The target is the Holliday junction resolvase RusA, a prophage-encoded endonuclease from Clostridiaceae.

Target sequence: MGPEGHIQTILTPNGKIEDELRITIPDIPPSNNKYMGRGSTYTQAFQYQAEKKKWQSVIGWLVREQKWAQNPLKKAVVEITYFFKDKRRRDPDNYSGKFILDSLVRAGVLQDDSFGNIELILKGNYDKKNPRTEVRVRKNE

Starting nanobody, numbered sequentially along the chain: EVQLVESGGGLVQAGGSLRLSCVASGITISNRFMAWYRQPPGNERDWVATIFGEYIWYADSVKGRFTVSRDNAKNTLYLQMNSLEPEDTATYYCWDNRNNIWGQGTLVTVSS

Computed backbone of the complex, before any changes:
């Protein structure tokens, strides 16, 4: 039973070391549309900054608990899988992972999140009982 | 070294309330990912709620009825369960993310 929020560094016993960051958060960032309003209110700007701070805090803590000791990855594959609580239509470009990627850079996992640095994989799934975000980061050679 | 001990379970009628406790030893519960799970009889363990710092997440099935809190001085995590339904009948477990440690569980039975 893999509980929510579990972090795991995978090391293989066959003389190979697989160094993969795995983060599970029982939350999904809001759609990009929620805060993309031109002429947004003070309340919307405050909510955006609060959401940003939340993701920075959560991811920063989870990375620190994994004892990530490597230099920030110059080349990485970042896979973000969302498990939504319902099956309503969601477009991947509204769930691009901006808060997550920025938080991975801030936490020192990624050197930067530009096309020159990462390959981004976005997946959407369904899990009514356990909605969550799973993030996997591995070095890209 | 790290232990989690749940208590406060029991038999309660539908509509009633219970407060579960999870006393931690070997760790300090502040600013940690901790969670409540439950396992209904004959079923898989289901996520109930997670706490990290000031952030708390709830499963939709319990939102508005259950509240997570903690008392740092007592190193104790709480689950306040209100408006209990027979479907809430389960063994409730406390979980610590960092050590992947579960408590022994406390049984809650909600009679109709």
């Amino acid at each position: 039973m893999g509980p929510e929020g579990h972090i795991q560094t995978i090391l293989t016993p066959n003389g190979k070391i697989e160094d993969e960051l795995r983060i599970t958060i029982p939350d999904i960032p809001p759609s990009n549309n929620k805060y993309m309003g031109r002429g947004s209110t003070y309340t919307q700007a405050f909510q955006y900054q609060a959401e940003k701070k939340k993701w920075q805090s959560v991811i920063g803590w989870l990375v620190r608990e994994q004892k990530w000791a490597q230099n920030p990855l110059k080349k990485a594959v970042v896979e973000i899988t969302y498990f939504f609580k319902d099956k309503r239509r969601r477009d991947p470009d509204n769930y691009s992972g901006k808060f997550i990627l920025d938080s991975l850079v801030r936490a020192g996992v990624l050197q930067d999140d530009s096309f020159g640095n990462i390959e981004l994989i976005l997946k959407g799934n369904y899990d009514k009982k356990n909605p969550r975000t799973e993030v996997r980061v591995r070095k890209n050679e | 070294e790290v232990q989690l001990v749940e208590s406060g379970g029991g038999l309660v009628q539908a509509g009633g309330s219970l407060r579960l406790s999870c006393v931690a030893s070997g760790i300090t519960i502040s600013n940690r990912f901790m969670a409540w799970y439950r396992q209904p009889p004959g079923n898989e363990r289901d996520w109930v709620a997670t706490i990290f710092g000031e952030y708390i997440w709830y499963a939709d099935s319990v939102k508005g009825r259950f509240t997570v809190s903690r008392d740092n001085a007592k190193n104790t995590l709480y689950l306040q369960m209100n408006s209990l339904e027979p479907e809430d009948t389960a063994t409730y477990y406390c979980w610590d993310n960092r050590n992947n440690i579960w408590g022994q569980g406390t049984l809650v039975t909600v009679s109709s």

Every structure and outcome here comes from computer prediction, and none from a laboratory measurement.

## Step 1: F33I

The binder's F33, in CDR1, rests against V58, W61 and L62 on a target helix. Is F33I predicted to make this binder stickier?

No, less sticky, so the starting sequence remains the working design. I33 still meets W61 and L62 but loses V58. Isoleucine is hydrophobic too, but it is shorter and branches near the backbone, so it probably covers this patch less well than a flat ring.

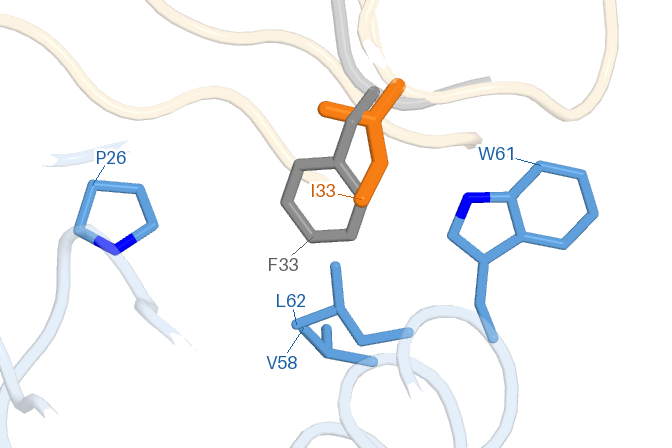
F33I beside target P26, V58, W61 and L62, with the old side chain gray, the new one orange and target residues blue. Throughout, dashed lines are the polar contacts of just the one model drawn; the text counts only contacts that most of the models share.

## Step 2: Y55D

In CDR2, the binder's Y55 lies against the target's K54. Does Y55D leave predicted binding better or worse than in the working design?

Much worse, and the substitution is dropped. No reliable binding arrangement emerges. Aspartate might seem a natural partner for lysine, but lysine also has a long hydrocarbon stem. That stem may be what tyrosine covers, a job a short carboxylate does poorly.

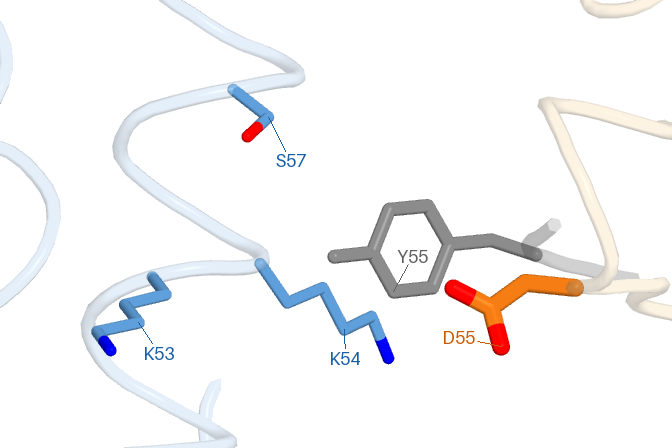
Y55D with target K53, K54 and S57.

## Step 3: N97H

The binder's N97, in CDR3, only grazes target E4, G5, I7 and L62. If we introduce N97H, should we expect an improvement?

Yes, improvement is expected, and N97H enters the working design. H97 hydrogen-bonds to the target's G5 backbone and to E65, while the binder's R98 loses its salt bridge to E65. The imidazole ring seems to reach polar partners that asparagine misses, outweighing the lost charge pair.

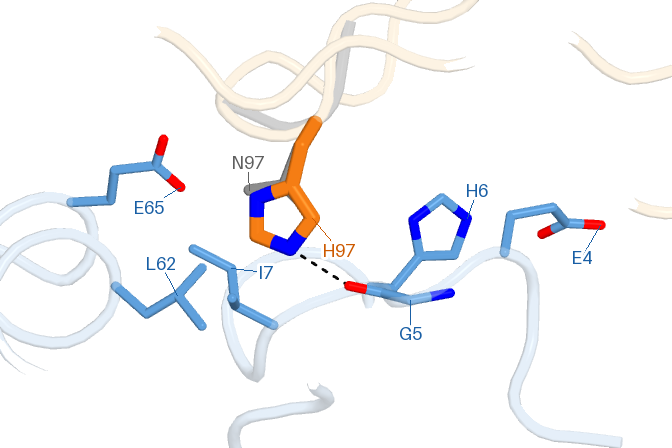
N97H among target E4, G5, H6, I7, L62 and E65.

## Step 4: F52W

The binder's F52, in CDR2, sits on the target helix at S57, V58 and W61. Is F52W worth pursuing for predicted binding?

No, it is predicted to bind far worse, and F52 stays. The variant cannot be placed on the target with confidence. Tryptophan's double ring may be too bulky for this space, though there are no dependable contacts to confirm that.

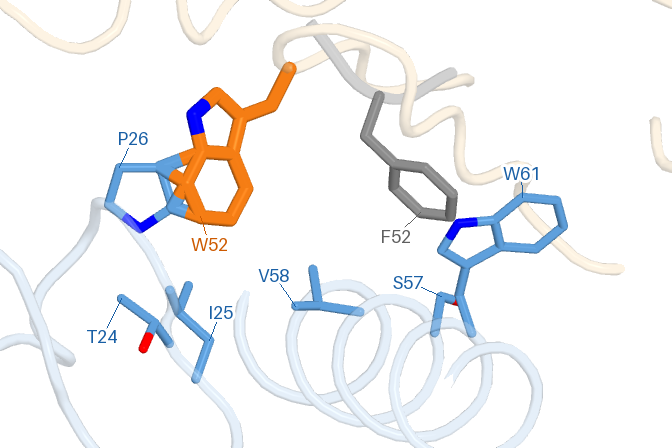
F52W with target T24, I25, P26, S57, V58 and W61.

## Step 5: F33E

The binder's F33 covers target V58, W61 and L62. Is the prediction for F33E a gain, a loss or no change?

A large loss, so it is set aside. E33 merely brushes L62, and the binder shifts, with its F52 leaving target S57 and picking up L62. Glutamate probably costs twice here: it removes the ring's packing and brings a charge to a hydrophobic surface.

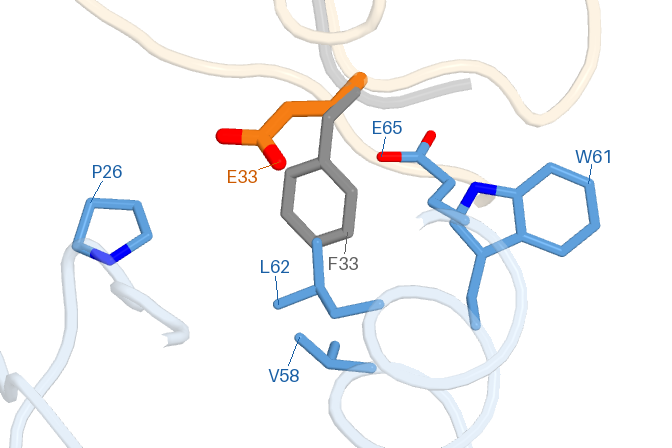
F33E near target P26, V58, W61, L62 and E65.

## Step 6: T50L

The binder's T50, in CDR2, touches P26 in a target loop. Judging the T50L variant, does predicted binding drop?

Yes, it drops sharply, and T50 is retained. The modelled complex becomes uncertain. Leucine suits proline chemically, so the likelier trouble is its extra length where a compact threonine already reaches the target.

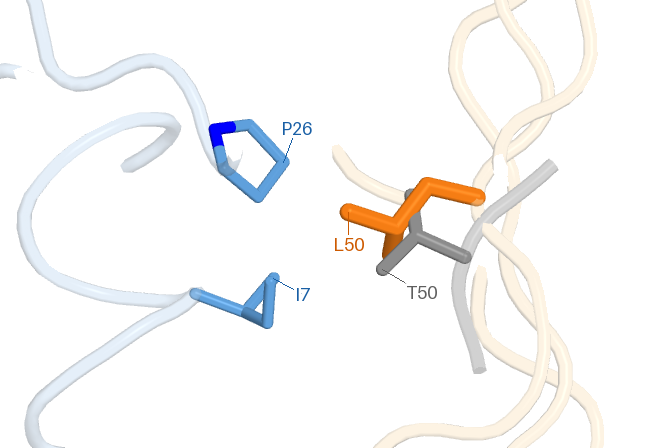
T50L with target I7 and P26.

## Step 7: F33W

The ring of the binder's F33 lies across target V58, W61 and L62. Should F33W make the modelled binder stickier?

No, far less sticky, and the working design is unchanged. No trustworthy pose is found. Being aromatic is apparently not enough at this position, and the wider indole may not fit where a six-membered ring does.

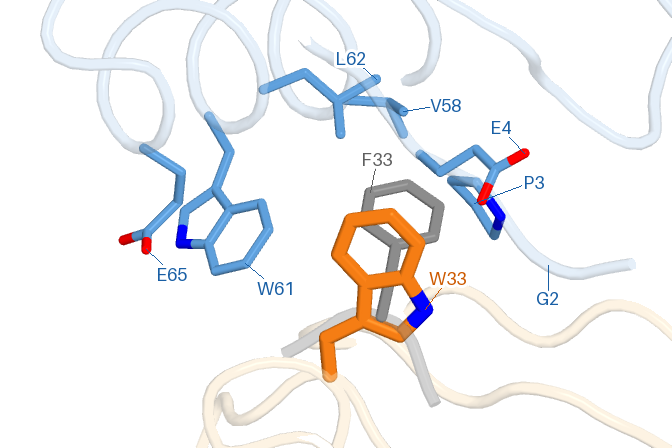
F33W with target G2, P3, E4, V58, W61, L62 and E65.

## Step 8: R98P

In CDR3, the binder's R98 leans on target E65, without its original salt bridge, and sits near the similarly positive K67. Is binding predicted to be better or worse with R98P?

Better, and R98P joins N97H in the working design. P98 keeps contact with E65 and adds W61. The gain may come from that packing, from removing the charge near K67, or from stiffening the loop; this step cannot separate them.

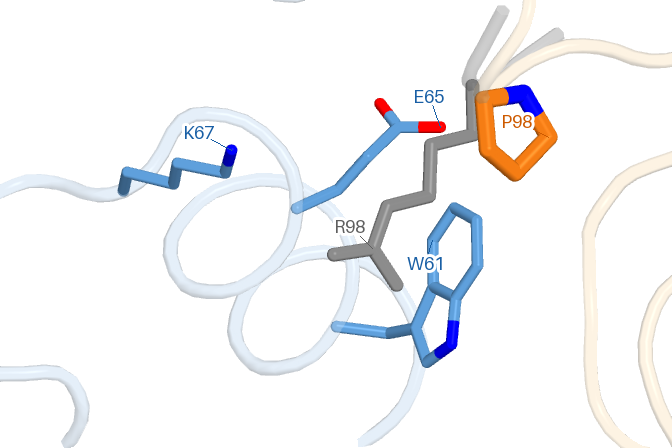
R98P beside target W61, E65 and K67.

## Step 9: R32V, F52W and P98Y

All of these binder positions touch the target's W61. R32 does so from CDR1, F52 also meets S57 and V58, and P98 also meets E65. Should we expect R32V, F52W and P98Y together to improve the binder?

No, expect a steep decline, and none is kept. The model offers no convincing placement. F52W was very damaging alone in step 4 and could account for this, so we learn little about R32V or P98Y.

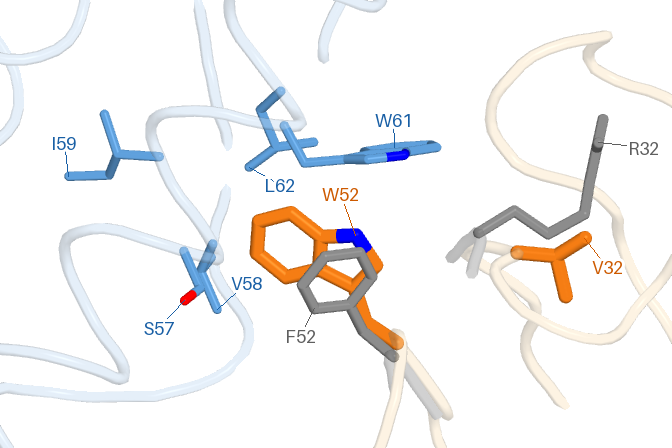
F52W and R32V, with the variant laid onto the earlier design's pose, near target S57, V58, I59, W61 and L62.

## Step 10: F52L

The binder's F52 contacts target S57, V58 and W61. Do the predictions make F52L worth pursuing?

Not as it stands: it is predicted to bind worse and is not adopted. L52 holds V58 and W61 but trades S57 for L62, and the pose moves. The binder's N31 swaps its backbone hydrogen bond to W61 for packing, R32 loses W61, and Y55 gains V58 as F33 loses it. The smaller leucine seems to let the binder settle differently, at a cost to CDR1.

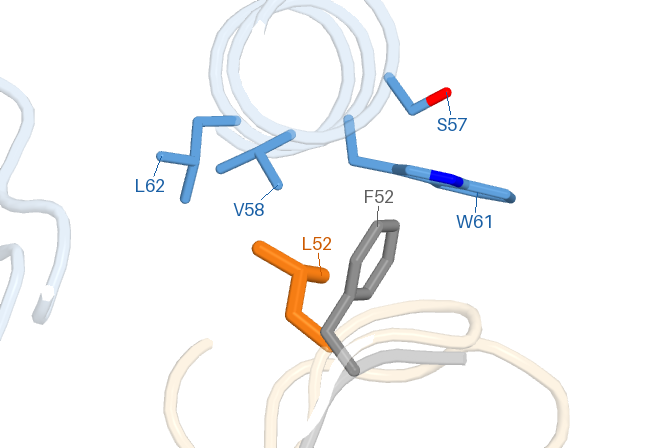
F52L against target S57, V58, W61 and L62.

## Step 11: G53L

The binder's G53, in CDR2, has no consistent contact with the target. Does G53L bring a computed gain, loss or no change?

A large loss, so glycine stays. L53 only skims target S57, and the binder is displaced. Its F33 and T50 now meet target P3, its W47 exchanges N130 for G2, and its N31 and R32 lose their contacts with W61. With these neighbors, the loop may be unable to take an added side chain and keep its position.

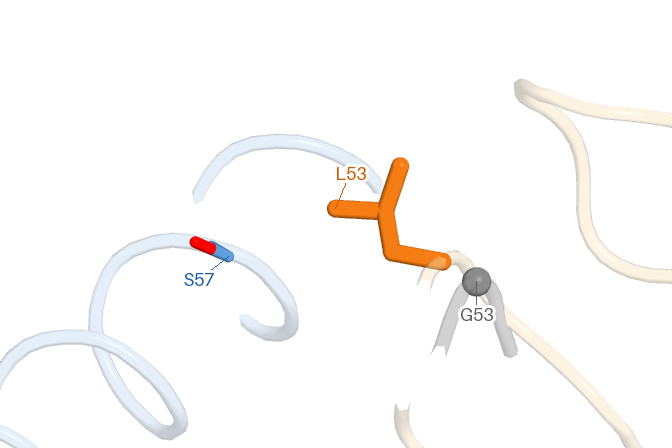
G53L next to target S57.

## Step 12: N31K, T50S and N100G

The binder's N31 makes a backbone hydrogen bond to target W61, T50 rests on P26, and N100 in CDR3 lightly touches H6. With N31K, T50S and N100G combined, does predicted binding drop?

Yes, it drops a long way, and the set is discarded. K31 preserves the backbone bond, but S50 hardly reaches P26 and G100 has no stable contact. The binder's R32 gains a salt bridge to target E65 while H97 loses its hold there, and F33 picks up P26. Weaker packing at 50 and the disturbance of H97 are plausible causes, but no single substitution can be blamed.

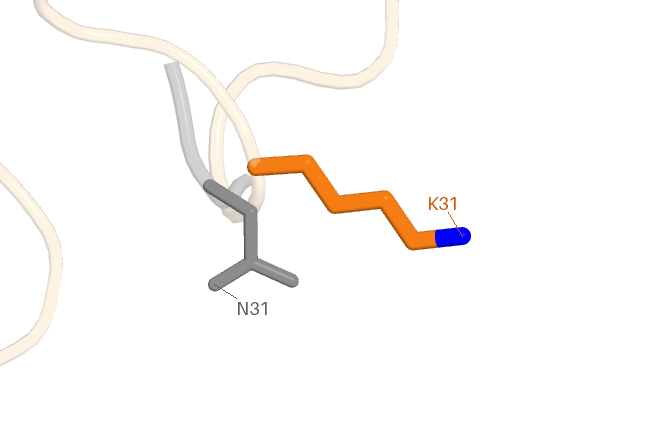
N31K, with no target residue close enough to be drawn.

## Step 13: Y55D

The binder's Y55 still lies on target K54, now in a design carrying N97H and R98P. Is Y55D predicted to make this version stickier?

No, much less sticky, and tyrosine is kept. As in step 2, no dependable pose results. The CDR3 gains do not compensate, which supports the idea that this position needs packing surface more than an opposite charge.

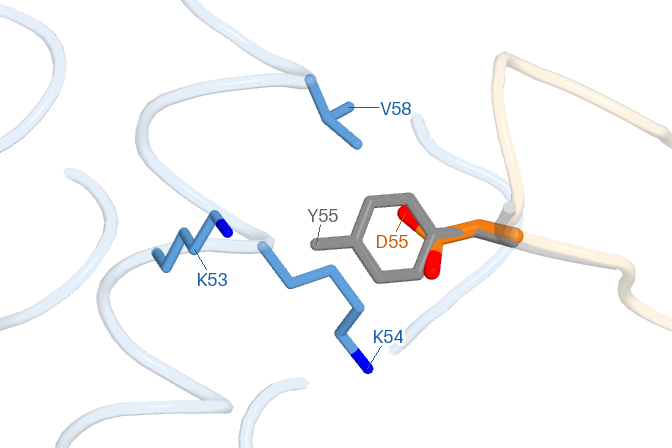
Y55D, with the variant laid onto the earlier design's pose, near target K53, K54 and V58.

## Step 14: F33Y, F52L and G53L

The binder's F33 covers target V58, W61 and L62, F52 covers S57, V58 and W61, and G53 makes no lasting contact. Do F33Y, F52L and G53L together leave predicted binding better or worse?

Better, and all three enter the working design. Y33 keeps W61 and L62, gives up V58, and hydrogen-bonds to the target's T24 backbone. L52 lies on V58 and W61, while L53 settles against S57 and W61. The binder's Y55 gains V58, and its D60 loses packing against target K85.

F52L and G53L each hurt alone, so context matters. Perhaps the smaller L52 makes room for L53, which takes over S57, while the tyrosine hydroxyl steadies the pose. F33Y is never tested alone, so the credit belongs to the combination.

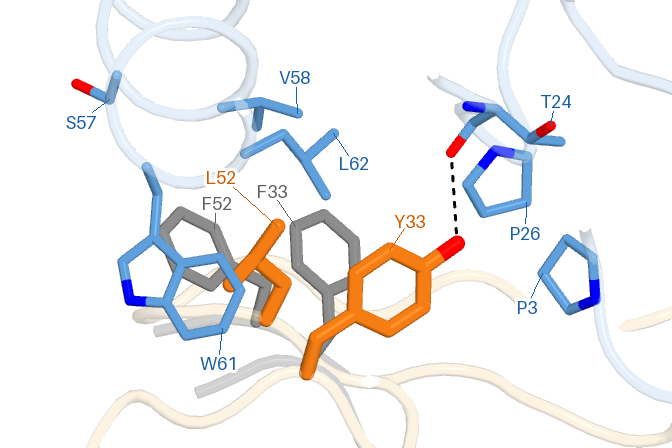
F33Y and F52L with target P3, T24, P26, S57, V58, W61 and L62.

## Step 15: P98R

The binder's P98 sits against target W61 and E65. If we introduce P98R, should we expect an improvement?

No, expect no meaningful change, and proline stays. R98 touches E65, loses W61 and again lies near K67. The binder's Y33 also loses W61, but N31 gains packing there and L52 reaches L62. These exchanges may cancel out, and proline's advantage in step 8 appears to depend on the surrounding residues.

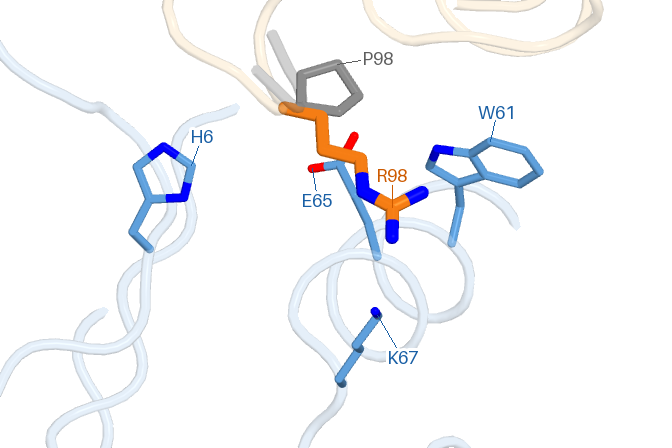
P98R with target H6, W61, E65 and K67.

## What the predictions favor

The best design overall comes from step 14 and carries F33Y, F52L, G53L, N97H and R98P. Its modelled interface is confident, and it is predicted to bind far better than the start.

Final sequence: EVQLVESGGGLVQAGGSLRLSCVASGITISNRYMAWYRQPPGNERDWVATILLEYIWYADSVKGRFTVSRDNAKNTLYLQMNSLEPEDTATYYCWDHPNNIWGQGTLVTVSS

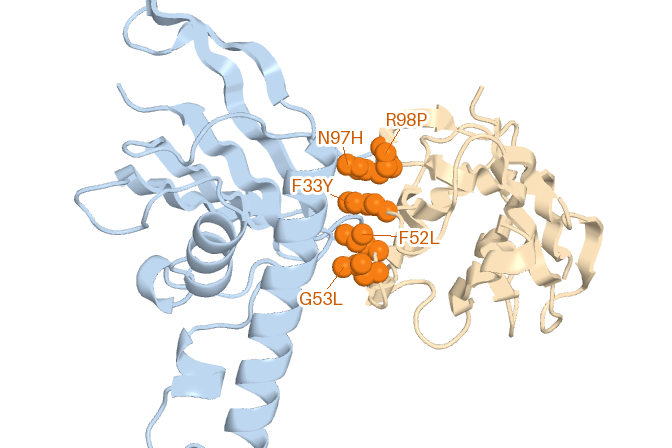
The whole final complex, with the target pale blue, the binder pale orange and side chains that differ from the start shown as orange spheres.

The predictions favor close-fitting hydrophobic cover for the target helix from K54 to L62, especially W61. On the binder, that means a six-membered aromatic ring at 33, tyrosine at 55, and either phenylalanine and glycine at 52 and 53 or, preferably, two leucines accompanied by Y33. Backbone hydrogen bonds, from binder N31 to target W61 and from binder Y33 to target T24, supplement the packing.

The target's P26 is covered by the binder's compact T50 and aromatic W47 and W57, with W57 also hydrogen-bonding to target D27. Binder Y37 and W95 meet the target's N-terminus, and binder D46 and D60 form salt bridges with target K129 and K85. Of these binder positions, only 50 is tested.

In CDR3, histidine is favored over asparagine at 97, although it is not among the final model's main contacts. Proline at 98 helps when introduced, but arginine does about as well in the final setting.

The predictions disfavor tryptophan at 33 or 52, isoleucine or glutamate at 33, aspartate at 55, leucine at 50, and a leucine introduced alone at 52 or 53. Around this helix, neighboring side chains are best chosen together.